The target is the polymer-forming cytoskeletal protein.

Target sequence: MIRERQNDQGPGDAVISIIAPGMTVVGNCESDGTIRVEGSVSGSIKAGKAVVVGKKGLVSGEIFTQDAVISGRVEGSLLAASRLELKSTARIEGEVRTRRMQLEEGAVLNGTVEMGAEATKGTQPKEGASTLGRQPSSTKPSPEGTAT

Starting minibinder sequence: MKFRIEFPASLREIAERLRRRFPVEAAEYEEDAIYLYFDGDAAELNRILEFLLELRPRLNEDKLSFKIQFLNNQ

Folding the sequences together gives this model.
Amino acid sequence: MIRERQNDQGPGDAVISIIAPGMTVVGNCESDGTIRVEGSVSGSIKAGKAVVVGKKGLVSGEIFTQDAVISGRVEGSLLAASRLELKSTARIEGEVRTRRMQLEEGAVLNGTVEMGAEATKGTQPKEGASTLGRQPSSTKPSPEGTAT
Amino acid sequence: MKFRIEFPASLREIAERLRRRFPVEAAEYEEDAIYLYFDGDAAELNRILEFLLELRPRLNEDKLSFKIQFLNNQ
């Protein structure tokens, strides 16, 4: 009986959500478990356990997770609070923030890297910190003026 | 593979320690940044990353921020 630590409901640690090849998501994907991307996501991905971007996967935007295993393309920002692995076909452009990272032969990473426990703090978007509450007023002069 | 690591000039100490530990192909010291050029494999890059992670607490750096640019897409 697992009375001690129940992650969440149901099979928690085995929960995997899949964005299949050919699928395109424009928006936000959130799960307490693992999200596997074999298609395209434009927006944000928040996974409580892990994000796996397959060889044909493409993420343009933000990834927030504990562990990330990247074999495809990520453009934008990736925060893996615990660990980041770049497989041989991985291509990342933008910002990476992680406690620790490793690359396989063939992987490519271009952009800013922040490493260490402090690098993963402060900007991790838990749920609830998404949109409406984050910009109560246009304090900074947004070029569009519609930053909401 | 060839890659470049760029540090802000404020992290000169880190860049110098990296140069002492690993074979650096070239180094450029600019007003705001230090560029170190490497020619090595992924294992070497992984060792560099671990060294940088290990070094930051000894230099009062709570986090380590740098830019990396792979110079060869082959």

All structures here are models, and the effects on binding are computed estimates that no experiment has tested.

## Mutant 1

The binder receives Ile5Leu, Glu61Met and Ser65Arg. Of the original residues, only Ser65, on strand 4, steadily touches the target, at Glu114. The mutant is predicted to strengthen binding and becomes the working design. Arg65 forms salt bridges with target Glu95 and Glu114 and rests against Thr112. This charge pairing is the likeliest explanation, although the changes are not separated.

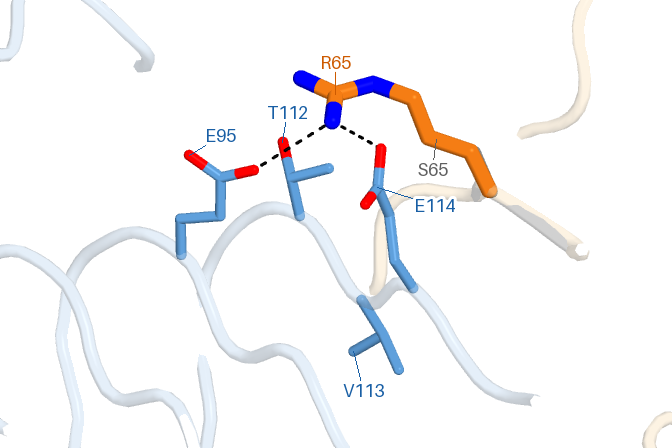
Ser65Arg beside target Glu95, Thr112, Val113 and Glu114, with the old side chain gray, the new one orange and target residues blue. These views use one predicted model apiece and draw its polar contacts as dashes; the discussion ignores those that don't recur across predictions.

## Mutant 2

Asn46Phe and Glu50Tyr alter helix 2. Asn46 contacts target Gln102 and hydrogen-bonds to the backbone of Leu103, while Glu50 pairs with target Arg100. Binding is predicted to weaken sharply. No reliable bound arrangement emerges, perhaps because bulky rings cannot reproduce these polar interactions.

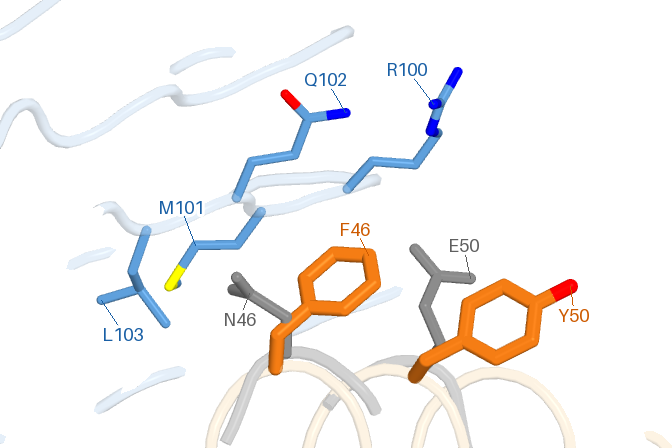
Asn46Phe and Glu50Tyr near target Arg100, Met101, Gln102 and Leu103.

## Mutant 3

Asp41Ser and Gln74Asn change a loop residue that grazes target Glu105 and a terminus without lasting contact. Predicted binding is essentially unchanged, so the working design stays. Ser41 is equally peripheral, and Asn74 remains unengaged.

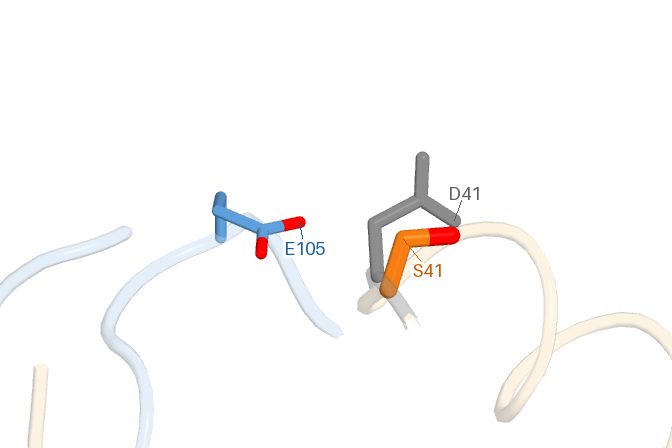
Asp41Ser beside target Glu105.

## Mutant 4

Leu49Phe, Asp62Gly and Lys63Tyr come together. Leu49 lies against target Met101 and Met115, Asp62 sits near the like-charged Glu118, and Lys63 touches Glu118 and Ala119. The combination is predicted to strengthen binding and is carried forward. Phe49 additionally reaches target Leu103, Gly62 makes backbone hydrogen bonds with Ala117 and Glu118, and Tyr63 adds contact with Glu114. Fuller hydrophobic packing and relief of repulsion may both contribute.

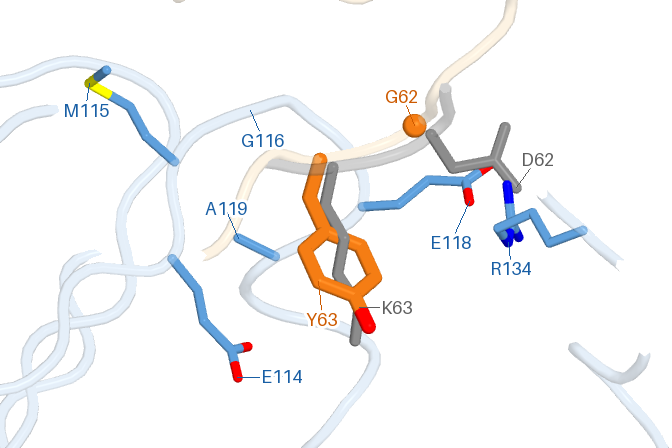
Lys63Tyr and Asp62Gly with target Glu114, Met115, Gly116, Glu118, Ala119 and Arg134.

## Mutant 5

Phe49Ile and Leu53Lys replace helix residues that together cover target Arg100, Met101, Leu103 and Met115. The prediction shows little difference in binding, and neither change is kept. Ile49 loses target Leu103, Lys53 brings positive charge near Arg100, and the binder's Glu50 loses its salt bridge. The tolerance may reflect both new side chains still reaching target Met115.

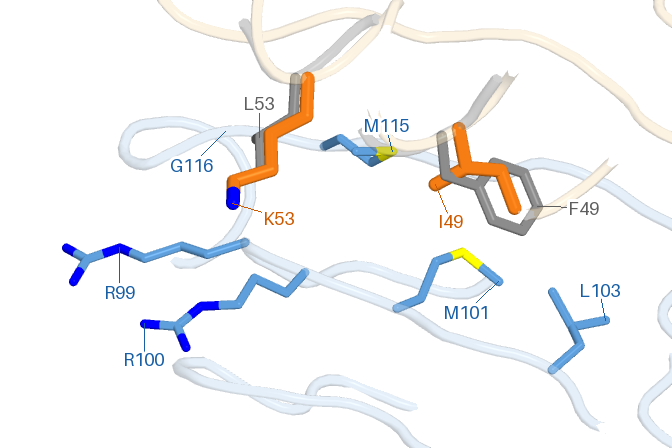
Phe49Ile and Leu53Lys with target Arg99, Arg100, Met101, Leu103, Met115 and Gly116.

## Mutant 6

The changes are Arg56Lys, Gly62Asp and Phe66Tyr. Arg56 touches target Gly116, Gly62 bonds to the backbone of Ala117 and Glu118, and Phe66 lies over Val113 and Met115. This set is predicted to weaken binding greatly. Lys56 gains contact with target Met115, but Tyr66 loses it, and Asp62 lacks the glycine's hydrogen bonds. A hydroxyl on a hydrophobic surface and an acid beside Glu118 are both plausible costs.

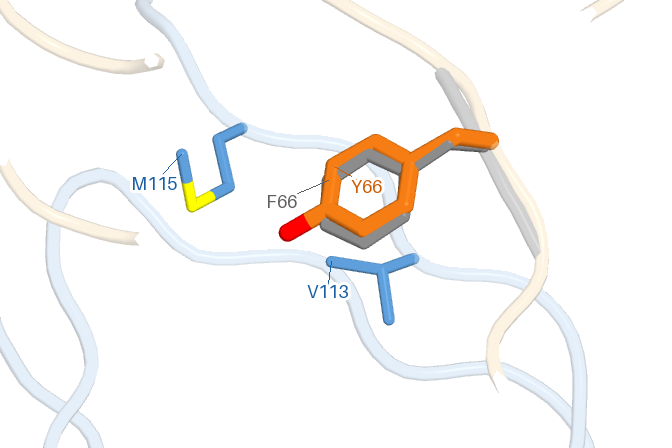
Phe66Tyr against target Val113 and Met115.

## Mutant 7

Leu11Lys affects a loop away from the target, while Ile68Leu replaces a strand residue that touches target Leu109 and shares a backbone hydrogen bond with Gly111. Modeled binding holds level, leaving the working design in place. Leu68 preserves both interactions, as suits a similarly sized hydrophobe, and Lys11 makes no steady contact.

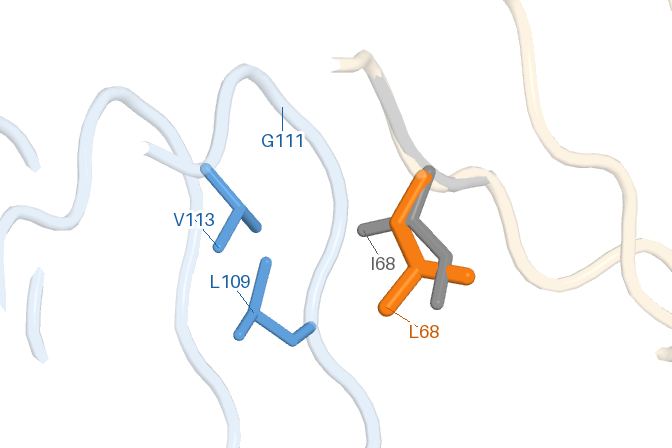
Ile68Leu with target Leu109, Gly111 and Val113.

## Mutant 8

Asn46Gln lengthens the amide that bonds to target Leu103, and Phe49Gly removes the ring lying across Met101, Leu103 and Met115. Together they are predicted to weaken binding severely. The complex cannot be modeled with confidence. Glycine probably leaves a cavity and loosens the helix, though the longer amide could also be responsible.

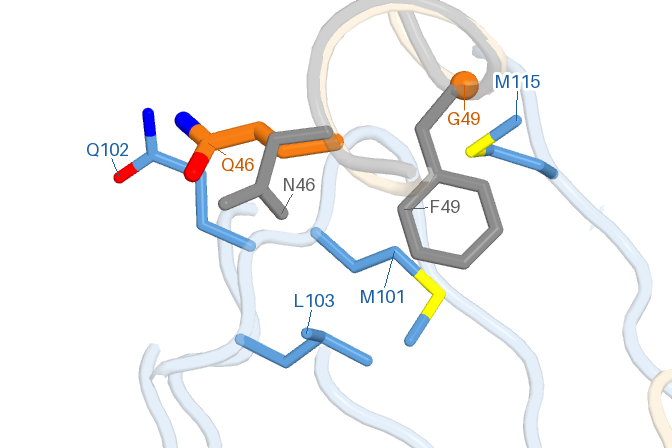
Asn46Gln and Phe49Gly, overlaid on the earlier pose, with target Met101, Gln102, Leu103 and Met115.

## Mutant 9

Asp41Ser is combined with Glu50Asp and Tyr63Phe. Asp41 skims target Glu105, Glu50 pairs with Arg100, and Tyr63 meets Glu114, Glu118 and Ala119. No appreciable change in binding is predicted, and the mutant is set aside. Ser41 stays marginal, Phe63 keeps the tyrosine's contacts, and the shorter Asp50 loses the salt bridge. Both that bridge and the tyrosine hydroxyl therefore appear dispensable.

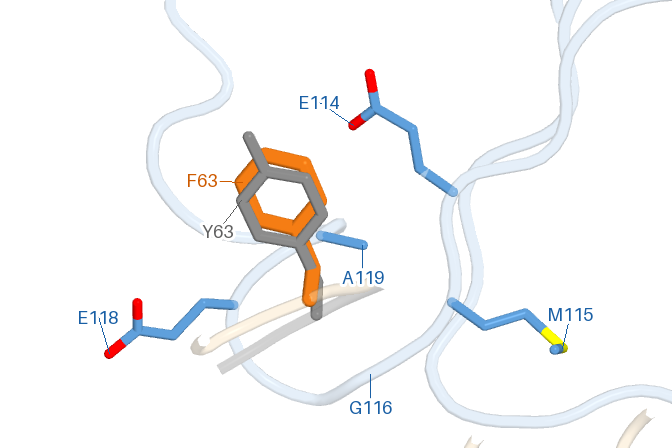
Tyr63Phe with target Glu114, Met115, Gly116, Glu118 and Ala119.

## Mutant 10

Tyr63Leu replaces the ring against target Glu114, Glu118 and Ala119, and Lys67Tyr replaces a residue brushing Gly111 and Thr112. The pair is predicted to weaken binding. Tyr67 settles against target Gly111, but Leu63 no longer reaches Glu118, and the binder's Gly62 loses its bond to that residue. A ring at position 63 may help seat this loop.

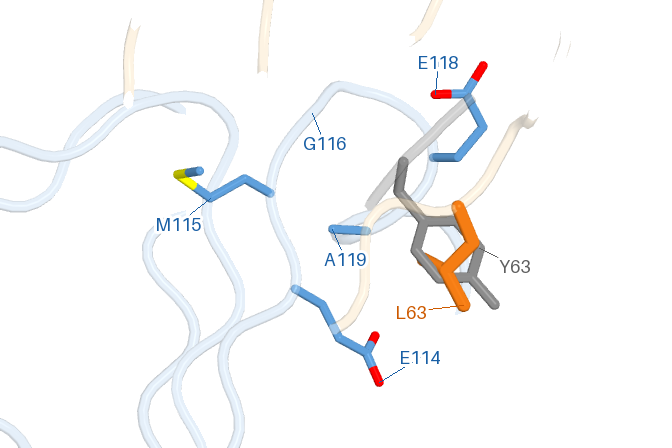
Tyr63Leu with target Glu114, Met115, Gly116, Glu118 and Ala119.

## Mutant 11

Glu50Asp accompanies Gly62Glu and Leu64Glu. Glu50 pairs with target Arg100, while Gly62 and Leu64 bond to the target backbone at Ala117, Glu118 and Met115. Predicted binding weakens substantially. Asp50 loses its bridge, Glu64 keeps its backbone bond, and Glu62 bonds only to Ala117 while placing negative charge near Glu118. Since mutant 9 tolerates Asp50, the new glutamates are the likelier cause.

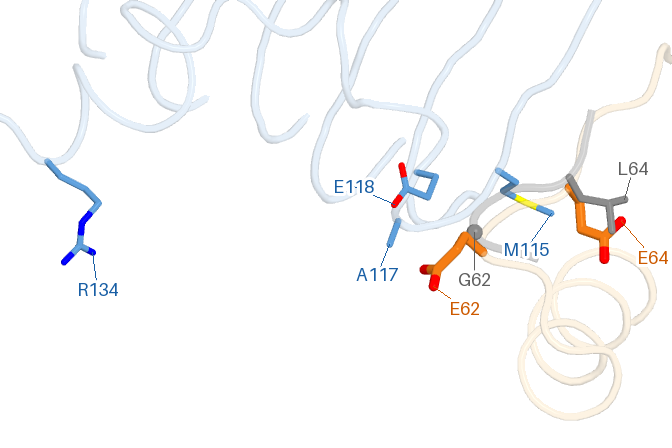
Gly62Glu and Leu64Glu with target Met115, Ala117, Glu118 and Arg134.

## Mutant 12

Gly62Tyr, Arg65His and Lys67Pro replace the glycine bonded to target Ala117 and Glu118, the arginine paired with Glu114, and the lysine skirting Gly111 and Thr112. They are predicted to weaken binding by a wide margin. Tyr62 touches target Glu118 without the backbone bonds, His65 lacks the salt bridge, and Pro67 contacts Thr112. Proline, having no amide hydrogen, may also disturb the strand.

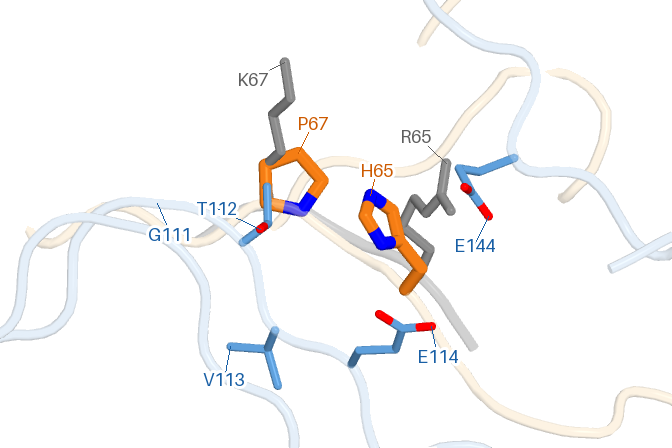
Arg65His and Lys67Pro with target Gly111, Thr112, Val113, Glu114 and Glu144.

## Mutant 13

Ser10Arg, in a loop, and Pro57Ile, in helix 2, replace residues with no sustained target contact. The mutant is predicted to strengthen binding and takes over as the working design. Neither new residue engages the target, so contacts do not explain the gain. Removing a helical proline might stabilize the binder.

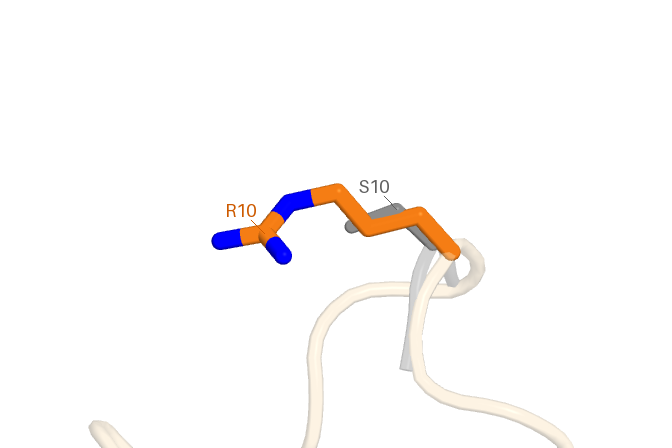
Ser10Arg, with no target residue near enough to draw.

## Mutant 14

Phe49Leu, Leu53Lys and Phe66Ile change residues that all touch target Met115, along with Arg100, Met101, Leu103 and Val113 between them. Weaker binding is predicted. None of the replacements reaches Met115: Leu49 retains only Met101, Lys53 grazes Arg99 and Arg100, and Ile66 keeps just its backbone bond to Val113. Uncovering the methionine may explain the contrast with mutant 5.

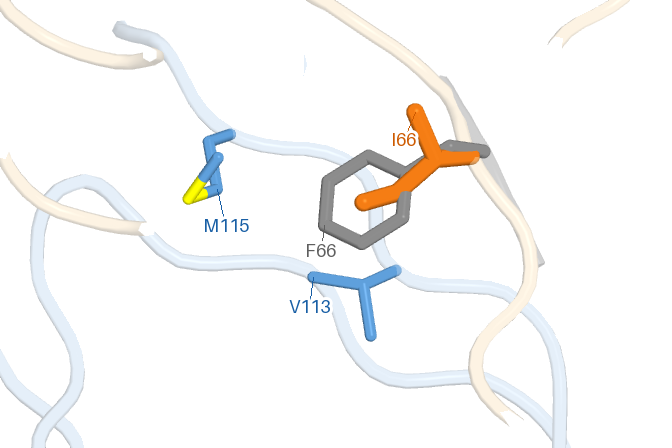
Phe66Ile with target Val113 and Met115.

## Mutant 15

Asp41Ser, at the fringe of target Glu105, is paired with Leu59Phe, at a helix position lacking steady target contact. Binding is predicted to stay much the same, and the changes are dropped. Ser41 remains marginal and Phe59 unengaged, consistent with minor roles.

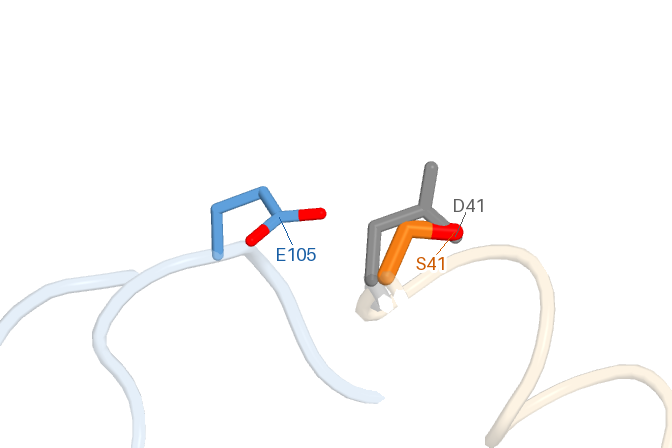
Asp41Ser next to target Glu105.

## Mutant 16

Leu45Val shortens a side chain touching target Leu103, and Gly62Leu replaces the glycine bonded to Ala117 and Glu118. The predicted effect on binding is neutral, so the working design stands. The binder shifts, with Val45 still touching target Leu103 and Leu62 bonding only to Ala117. New contacts from binder Met1 to target Leu103 and Glu105 may offset losses elsewhere. Glycine at position 62 thus seems not to be essential.

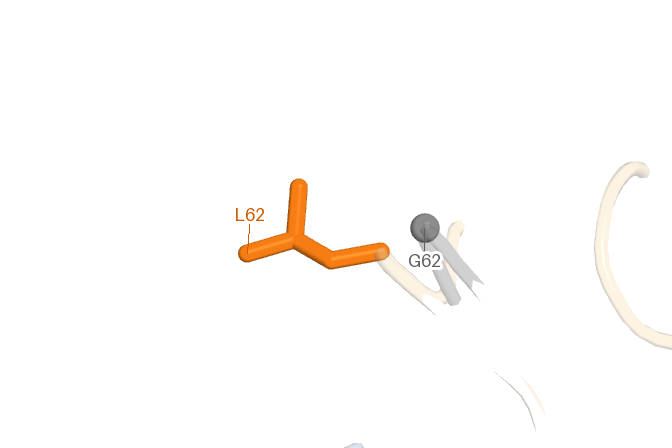
Gly62Leu, with no target residue close enough to show.

## The resulting design

Mutant 13 is the best design overall, and its changes are predicted to strengthen binding greatly relative to the start. It carries Ile5Leu, Ser10Arg, Leu49Phe, Pro57Ile, Glu61Met, Asp62Gly, Lys63Tyr and Ser65Arg.

Final sequence: MKFRLEFPARLREIAERLRRRFPVEAAEYEEDAIYLYFDGDAAELNRIFEFLLELRIRLNMGYLRFKIQFLNNQ

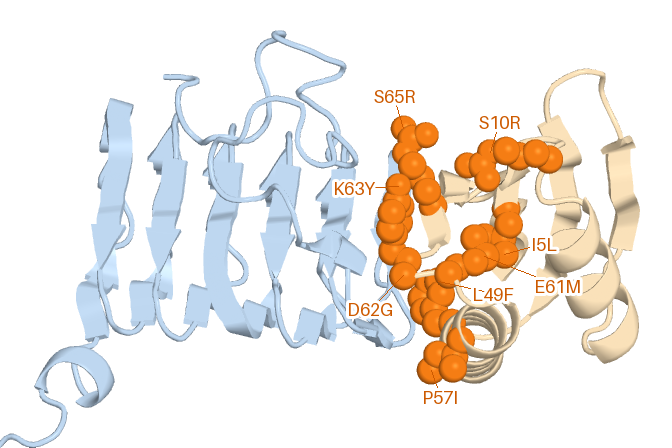
The final complex, with the target pale blue, the binder pale orange and changed side chains as orange spheres.

## What the target favors

The predictions favor a binder strand, residues 64 to 70, hydrogen-bonded along target Asn110 to Met115, with a helix covering the adjoining hydrophobic surface. Binder Phe49, Leu53 and Phe66 surround target Met115, and position 68 accepts isoleucine or leucine against Leu109. Toward the acidic target residues Glu114 and Glu118, the models prefer arginine at binder position 65, an aromatic ring at 63 and an uncharged residue at 62, with glycine making the fullest backbone bonding. Asn46 is best retained for its bond to target Leu103, although it is never changed alone. Binder position 41 and the Glu50 salt bridge appear to matter little.

The combinations to avoid uncover target Met115, put acids at binder positions 62 and 64, or introduce glycine at 49, tyrosine at 66 or proline at 67. Because every mutant combines changes, these individual preferences remain inferences.